Side-chain changes in a nanobody designed against arsenate reductase

The target was arsenate reductase from Piscirickettsiaceae: MTVRLYGLSNCDQVRKARKWLEAESIAFEFVDFRKPAFTPESVQNWLTQARRDQIVNPASKAWKHLSETEQSDLMASDDQTFGQTLHAQPTLIKRPVLETDHSLIFRFNAEAYTGAFAK

The starting nanobody, numbered sequentially along its chain, was: QVQLQESGGGLVQAGGSLRLSCAASGNIPPNYDMGWYRQAPGKEREFVAGIFPYRGTKYADSVKGRFTISRDNAKNTVYLQMNSLKPEDTAVYYCAVINLVDPEVVVFRRYWGQGTQVTVSS

This is the structural model for those sequences.
């Protein structure tokens, strides 16, 4: 059905995910975080399933450069503000994001991807 | 496997009310999230309302104040009370269960019902 892979094309895990999908002959739309198809609403849709702490990458430089207060404010922000912030700084996001009708997966994992396309 | 059965759809005049039900059965994860989505012809499926055991409830902006989601844990059933219905609410309404399959990898699986048609005439 619909398969979207979100990320930045020069990220190692994103390259692995794209190669995996191509090797499995799975059609997908690549949604580049720097292009207009990625919107704050994309993030808000993920929030219907995932918590803020499951979306944000605590190892990212963008996260580590936030003060403790800024980190807390982001995690307490409403969905619209959270989406706008991550849209503006997408390196905060655990990458890639695989979204299908039945699955939402943060970061590449071959076993998880296999499960997402199993019957 | 999770099985979901929606009921309560139908035809109603604008300004009217409907109550949708979604009964869940099968191998249901503990503390699962449940939600309602809808799909109008030619549109993508969109979130309507969700009930989250530890995070409360959420509503799409288009339905806030008109729709109320509630849950009867004894019956494993979720309800969507839809008041002040408008023609733009016309859609197939789907119940969903969302399961966190692997917290370390962060893998979510979503299970869908078959849907129930809601038609709001002007």
């Amino acid at each position: 059905m619909t398969v979207r892979l979100y990320g930045l094309s020069n990220c190692d895990q994103v390259r692995k995910a794209r190669k995996w999908l191509e090797a499995e002959s799975i059609a997908f739309e690549f949604v580049d975080f720097r292009k207009p198809a990625f919107t704050p609403e994309s993030v808000q849709n993920w929030l219907t399933q995932a918590r803020r702490d499951q979306i944000v990458n605590p190892a990212s430089k963008a996260w580590k450069h936030l003060s403790e207060t800024e980190q807390s404010d982001l995690m307490a922000s409403d969905d619209q503000t959270f989406g706008q912030t991550l849209h503006a700084q997408p390196t905060l996001i655990k990458r890639p994001v695989l979204e299908t009708d039945h699955s939402l997966i943060f970061r590449f994992n071959a076993e998880a991807y296999t499960g997402a396309f199993a019957k | 496997q999770v099985q979901l059965q929606e009921s309560g759809g139908g035809l109603v005049q604008a300004g009217g009310s409907l109550r949708l039900s979604c009964a869940a059965s099968g191998n249901i994860p503990p503390n699962y999230d449940m939600g309602w989505y809808r799909q109008a012809p030619g549109k993508e499926r969109e979130f309507v309302a969700g009930i989250f055991p530890y995070r409360g409830t959420k509503y799409a902006d288009s339905v806030k104040g008109r729709f109320t989601i509630s849950r009867d844990n004894a019956k494993n059933t979720v309800y969507l009370q839809m008041n002040s219905l408008k023609p733009e609410d016309t859609a197939v309404y789907y119940c969903a269960v969302i399961n966190l399959v692997d917290p370390e990898v962060v893998v979510f699986r979503r299970y869908w019902g078959q849907g129930t048609q809601v038609t709001v005439s002007s």

All structures and binding outcomes described here were predicted by computer, not measured.

The first round combined V105F/F108W in the binder's CDR3 and was predicted to be severely damaging. In the parent sequence, V105 lay against target N109, while F108 nestled among target Q49, A50, Q54, L104 and F106 and formed a backbone hydrogen bond with L104. The variant could not be placed reliably on the target. Both replacements were larger, so crowding was a plausible cause.

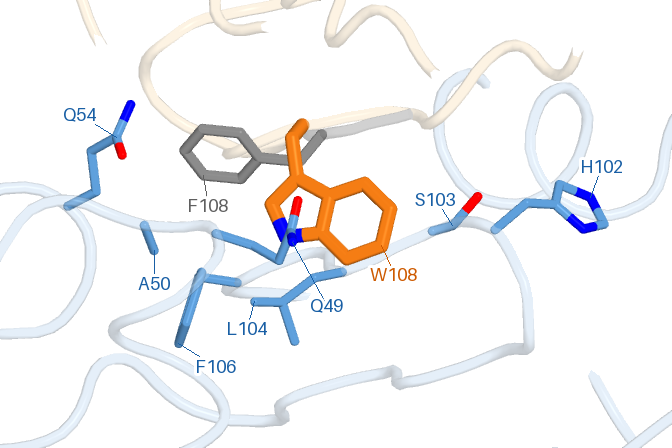
F108W beside target Q49, A50, Q54, L104 and F106, with the old side chain gray, the new one orange and target residues blue, as in all close-ups. In every panel, a dashed line is a polar contact in that particular model; the text goes by what most predictions agree on, which may be fewer bonds.

V106A/F108W was also predicted to be highly damaging. Binder V106 had touched target Q54 and F106 and hydrogen-bonded to the latter, backbone to backbone. Alanine shortened this side chain, yet no credible complex emerged. The recurrence of tryptophan cast suspicion on its bulk, although it was never tested alone.

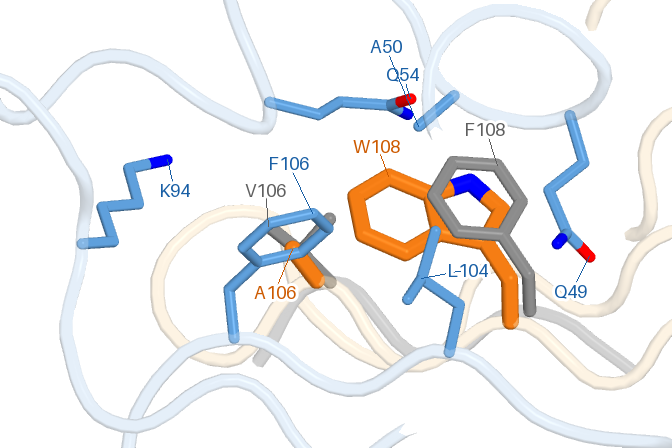
V106A/F108W near target Q49, Q54, L104 and F106.

Further along CDR3, R109W/R110P was predicted to do serious damage. Binder R109 had rested on target H102 and hydrogen-bonded to S103 and the backbone of G115. Binder R110 had paired its backbone with that of target H102. Tryptophan lacks arginine's flexible polar reach, and proline has no backbone amide hydrogen to donate, so either could have left the binding mode undefined.

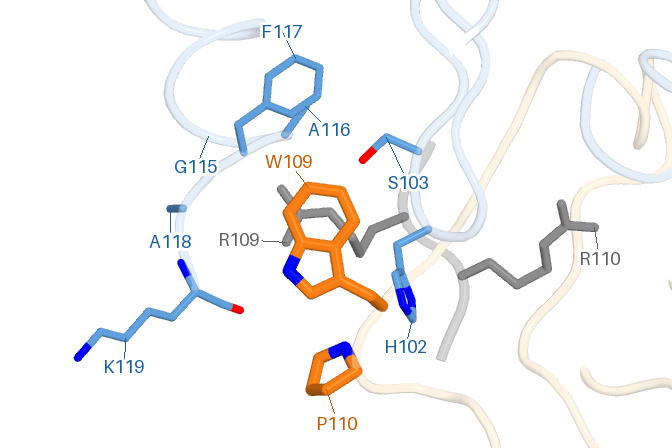
R109W/R110P laid onto the parent's pose, near target H102, S103 and G115.

For K58V/R109H, the prediction was strongly damaging. Binder K58, in CDR2, had formed a salt bridge with target D79 and a hydrogen bond to the backbone of L47, despite lying near the like-charged target R52. Valine could supply neither bond, and histidine was probably too short to replace R109. No dependable pose was found.

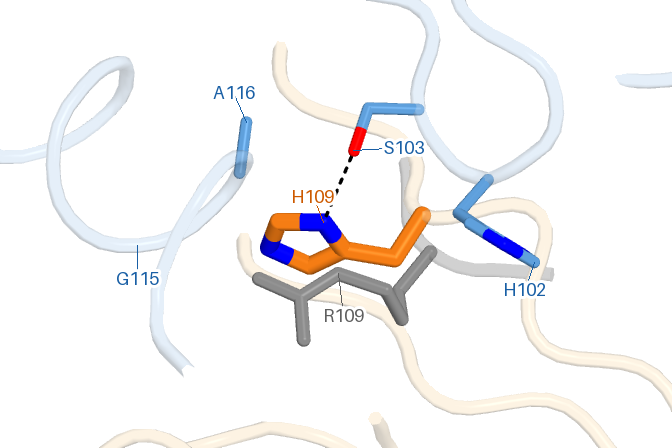
R109H near target H102, S103 and G115.

The next round, R55G/R109A, was predicted to be very damaging. Glycine removed the CDR2 side chain that had leaned on target R51, and alanine removed the group that had bonded to target S103 and G115. The binder's placement became uncertain, perhaps because it lost support at separate parts of the interface.

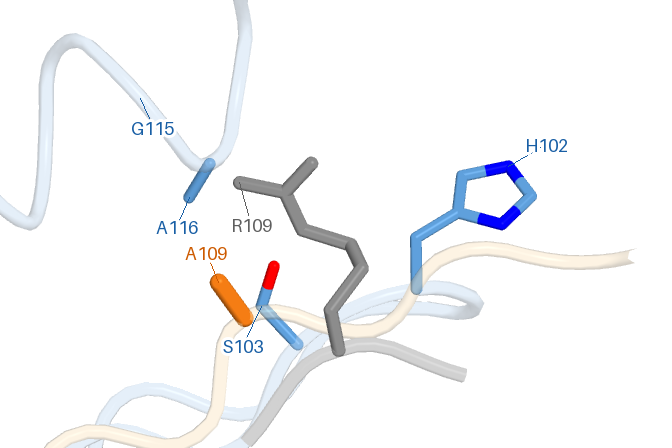
R109A near target H102, S103 and G115.

V106F/R110Q proved severely damaging in the prediction. It put an aromatic ring where the binder's valine had met target Q54 and F106, and removed the charge from the residue lying along target H102. Both new residues could in principle keep their backbone bonds, but no convincing complex formed, suggesting that side-chain fit mattered too.

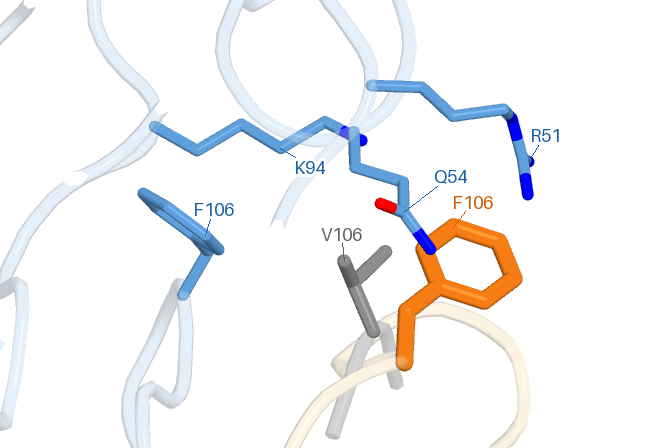
V106F near target R51, Q54, K94 and F106.

Heavy damage was predicted for F108H/R109G. Histidine offered a smaller, more polar ring to the target pocket around A50 and L104, while glycine gave up the arginine's hydrogen bonds and made the backbone more flexible. Either might explain the absence of a settled pose.

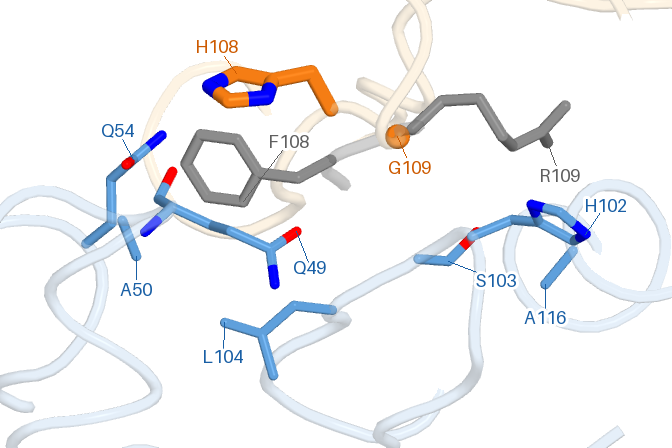
F108H/R109G near target Q49, A50, H102, S103 and L104.

The pair F52L/R110G was predicted to be highly damaging. Binder F52, in CDR2, had only grazed target T48, whereas R110 had both packed and bonded against target H102. The richer contacts of R110 made its loss the likelier cause, but with no trustworthy structure the changes could not be separated.

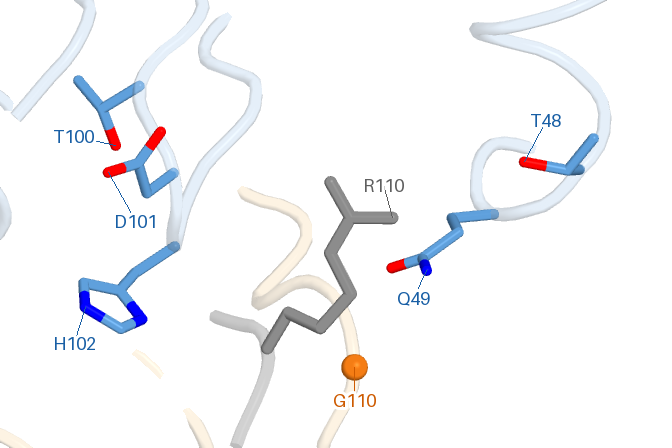
R110G near target Q49, D101 and H102.

Y54D/V107E was predicted to be strongly advantageous and became the parent sequence. Binder Y54, in CDR2, had made no lasting contact, but aspartate formed a salt bridge with target R51. Its negative charge may also have offset the repulsion from binder R55, now close to that arginine. In CDR3, glutamate kept the valine's contact with target I105 and reached A112 as well, a reminder that a charged side chain can pack through its carbon stem. Neither change could be credited alone.

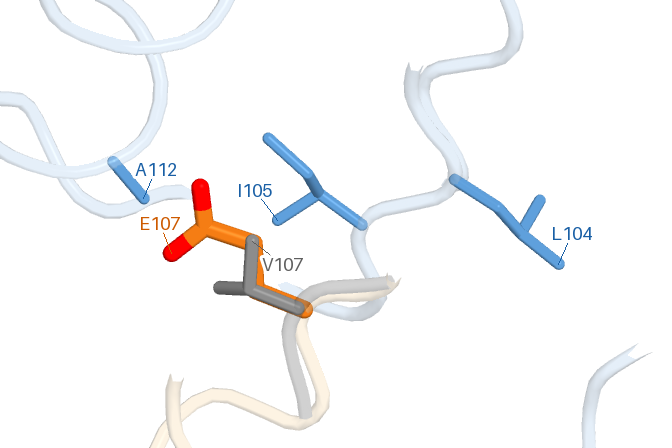
V107E beside target L104, I105 and A112.

On this new parent, Y32F/F108Y was predicted to be severely damaging. Binder position 32, in CDR1, made no steady contact with either residue. Tyrosine at 108 stayed against target Q49 and A50, kept the backbone bond to L104 and gained packing and a hydrogen bond with Q54, but no longer packed on L104. Binder Y37 also picked up a hydrogen bond to target T48. These contacts did not readily explain so large a decline.

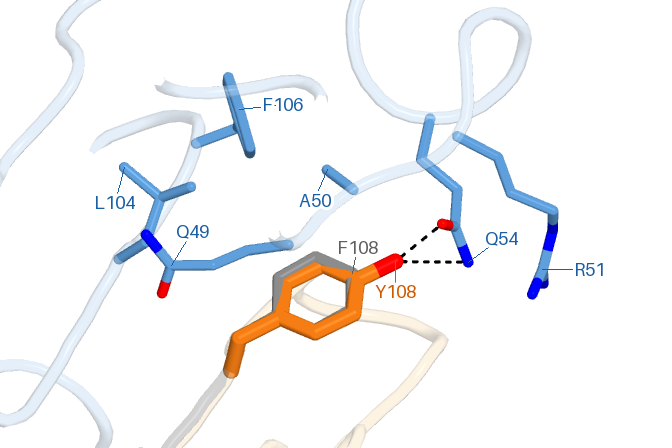
F108Y among target Q49, A50, Q54 and L104.

The prediction for V106A/R110K was likewise very damaging. Alanine kept its contacts with target F106 but lost Q54, and binder F108 now touched both. Lysine retained the packing on target Q49 and H102 and the backbone pairing with H102. It lost a further hydrogen bond to H102, as well as the one R110 made to the backbone of target D101 in this parent. Arginine's broad guanidinium group may therefore have mattered beyond its charge, though the alanine could have contributed.

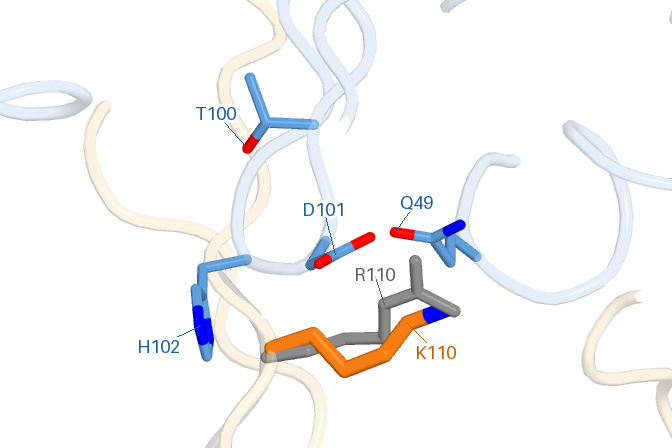
R110K near target Q49, D101 and H102.

V106G/F108Y was predicted to be advantageous, and both changes were carried into the parent sequence. Glycine gave up side-chain packing but preserved the backbone bond to target F106, with which binder V105 now also paired. Tyrosine contacted target Q49, A50, Q54, L104 and F106, kept the backbone bond to L104 and hydrogen-bonded to the backbone of R51. The same tyrosine had fared poorly alongside binder V106 and F32. Glycine may have supplied the room or flexibility to seat the ring differently, although the difference at position 32 left this unproven.

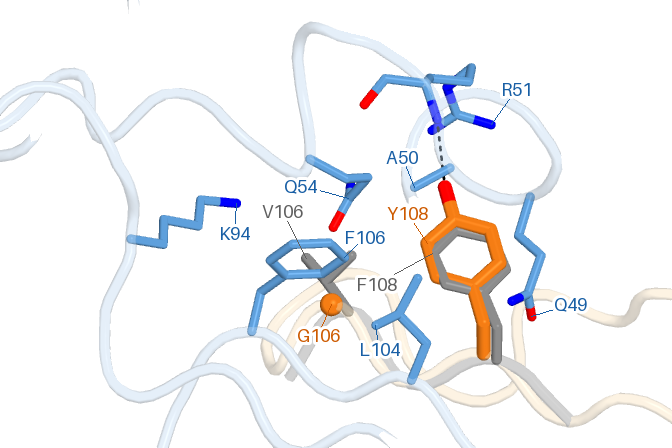
V106G/F108Y among target Q49, A50, R51, Q54, L104 and F106.

D102N/V105I was predicted to be tolerated, with no clear gain, and the parent was kept. Binder position 102 had no persistent target contact before or after. Isoleucine retained the packing on target R107 and N109 and added I105, but of the valine's backbone bonds to target F106 and R107 it kept only the former. The backbone of binder G106 gained a bond to target Q54. Gains and losses appeared to balance.

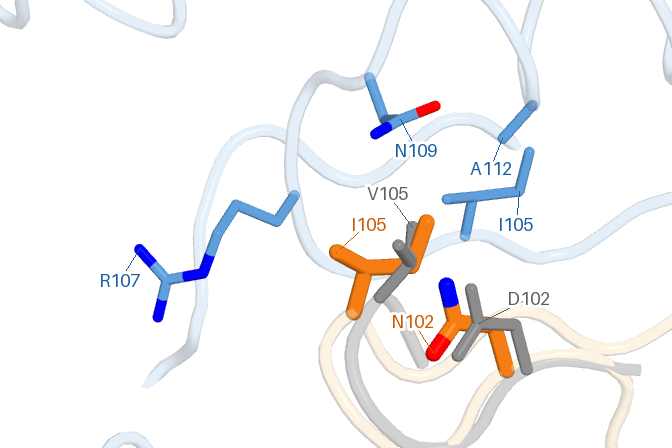
D102N/V105I with target I105, R107, N109 and A112.

G106Y/Y108P was predicted to be severely damaging. Proline removed both the ring that filled the pocket and the amide hydrogen available for pairing with target L104, while tyrosine added bulk where glycine had none. The model could no longer position the binder with confidence.

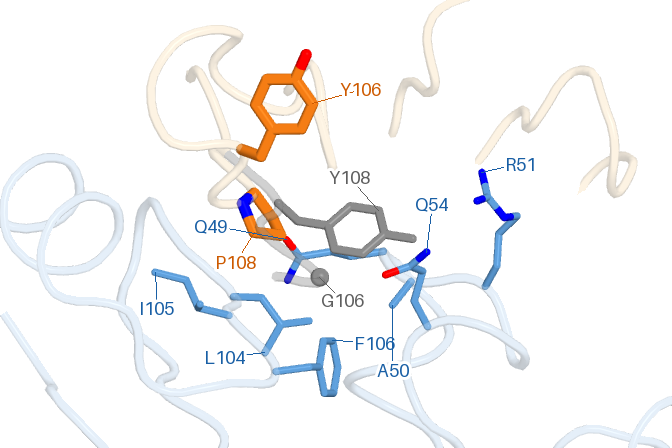
G106Y/Y108P laid onto the parent's pose, near target Q49, Q54, L104 and F106.

A round with G106L/Y108M was predicted to be highly damaging. Both residues kept their backbone bonds, and leucine added packing on target K94 and F106. Methionine still touched target Q49, L104 and F106, but lost A50, Q54 and the hydrogen bond to R51. Binder V105 also lost its backbone bond to target F106, and binder E107 its contact with target A112. The leucine may have shifted the loop, and a flexible chain probably filled the pocket less well than a ring.

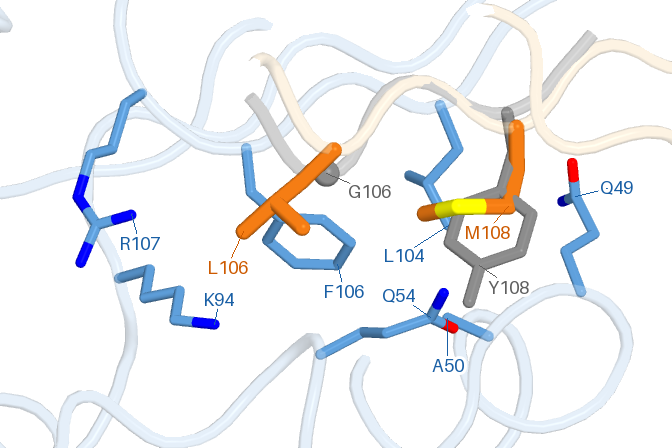
G106L/Y108M among target Q49, A50, Q54, K94, L104 and F106.

The best design carried Y54D/V106G/V107E/F108Y and was predicted, with a confidently modelled interface, to be far better than the start: QVQLQESGGGLVQAGGSLRLSCAASGNIPPNYDMGWYRQAPGKEREFVAGIFPDRGTKYADSVKGRFTISRDNAKNTVYLQMNSLKPEDTAVYYCAVINLVDPEVGEYRRYWGQGTQVTVSS

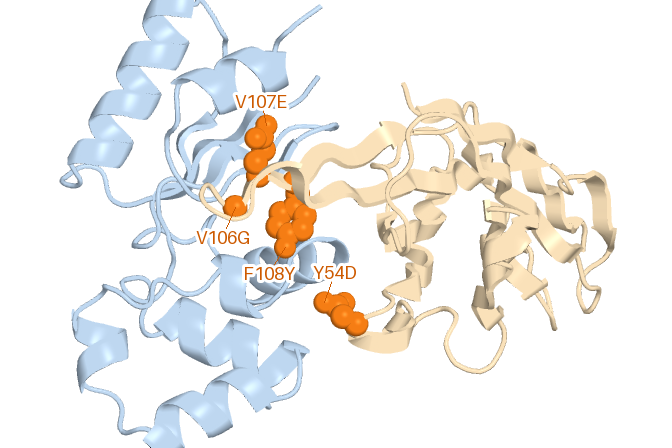
The final complex, with the target pale blue, the binder pale orange and side chains that differ from the start shown as orange spheres.

Overall, the predictions favored a CDR3 that ran like an extra strand along the target, with binder positions 105, 106, 108 and 110 pairing with the backbone between target H102 and R107. Position 108 called for an aromatic ring in the pocket of target Q49, A50, Q54, L104 and F106, best of all tyrosine accompanied by glycine at 106. Valine or isoleucine suited 105. Arginine was favored at 109, reaching target G115, and at 110, against target D101 and H102. Outside CDR3, binder K58 and E44 met the opposite charges of target D79 and R4, while binder F47 and F52 lay against target T48. The acidic pair at binder 54 and 107 was favored too, although the salt bridge from D54 to target R51 was not evident in the final model.

The predictions argued against proline in the paired stretch, large side chains at 106, tryptophan, histidine or methionine at 108, and replacement of the arginines at 109 and 110. Because every round combined changes, these cautions rested on recurring patterns and chemical reasoning, not on isolated substitutions.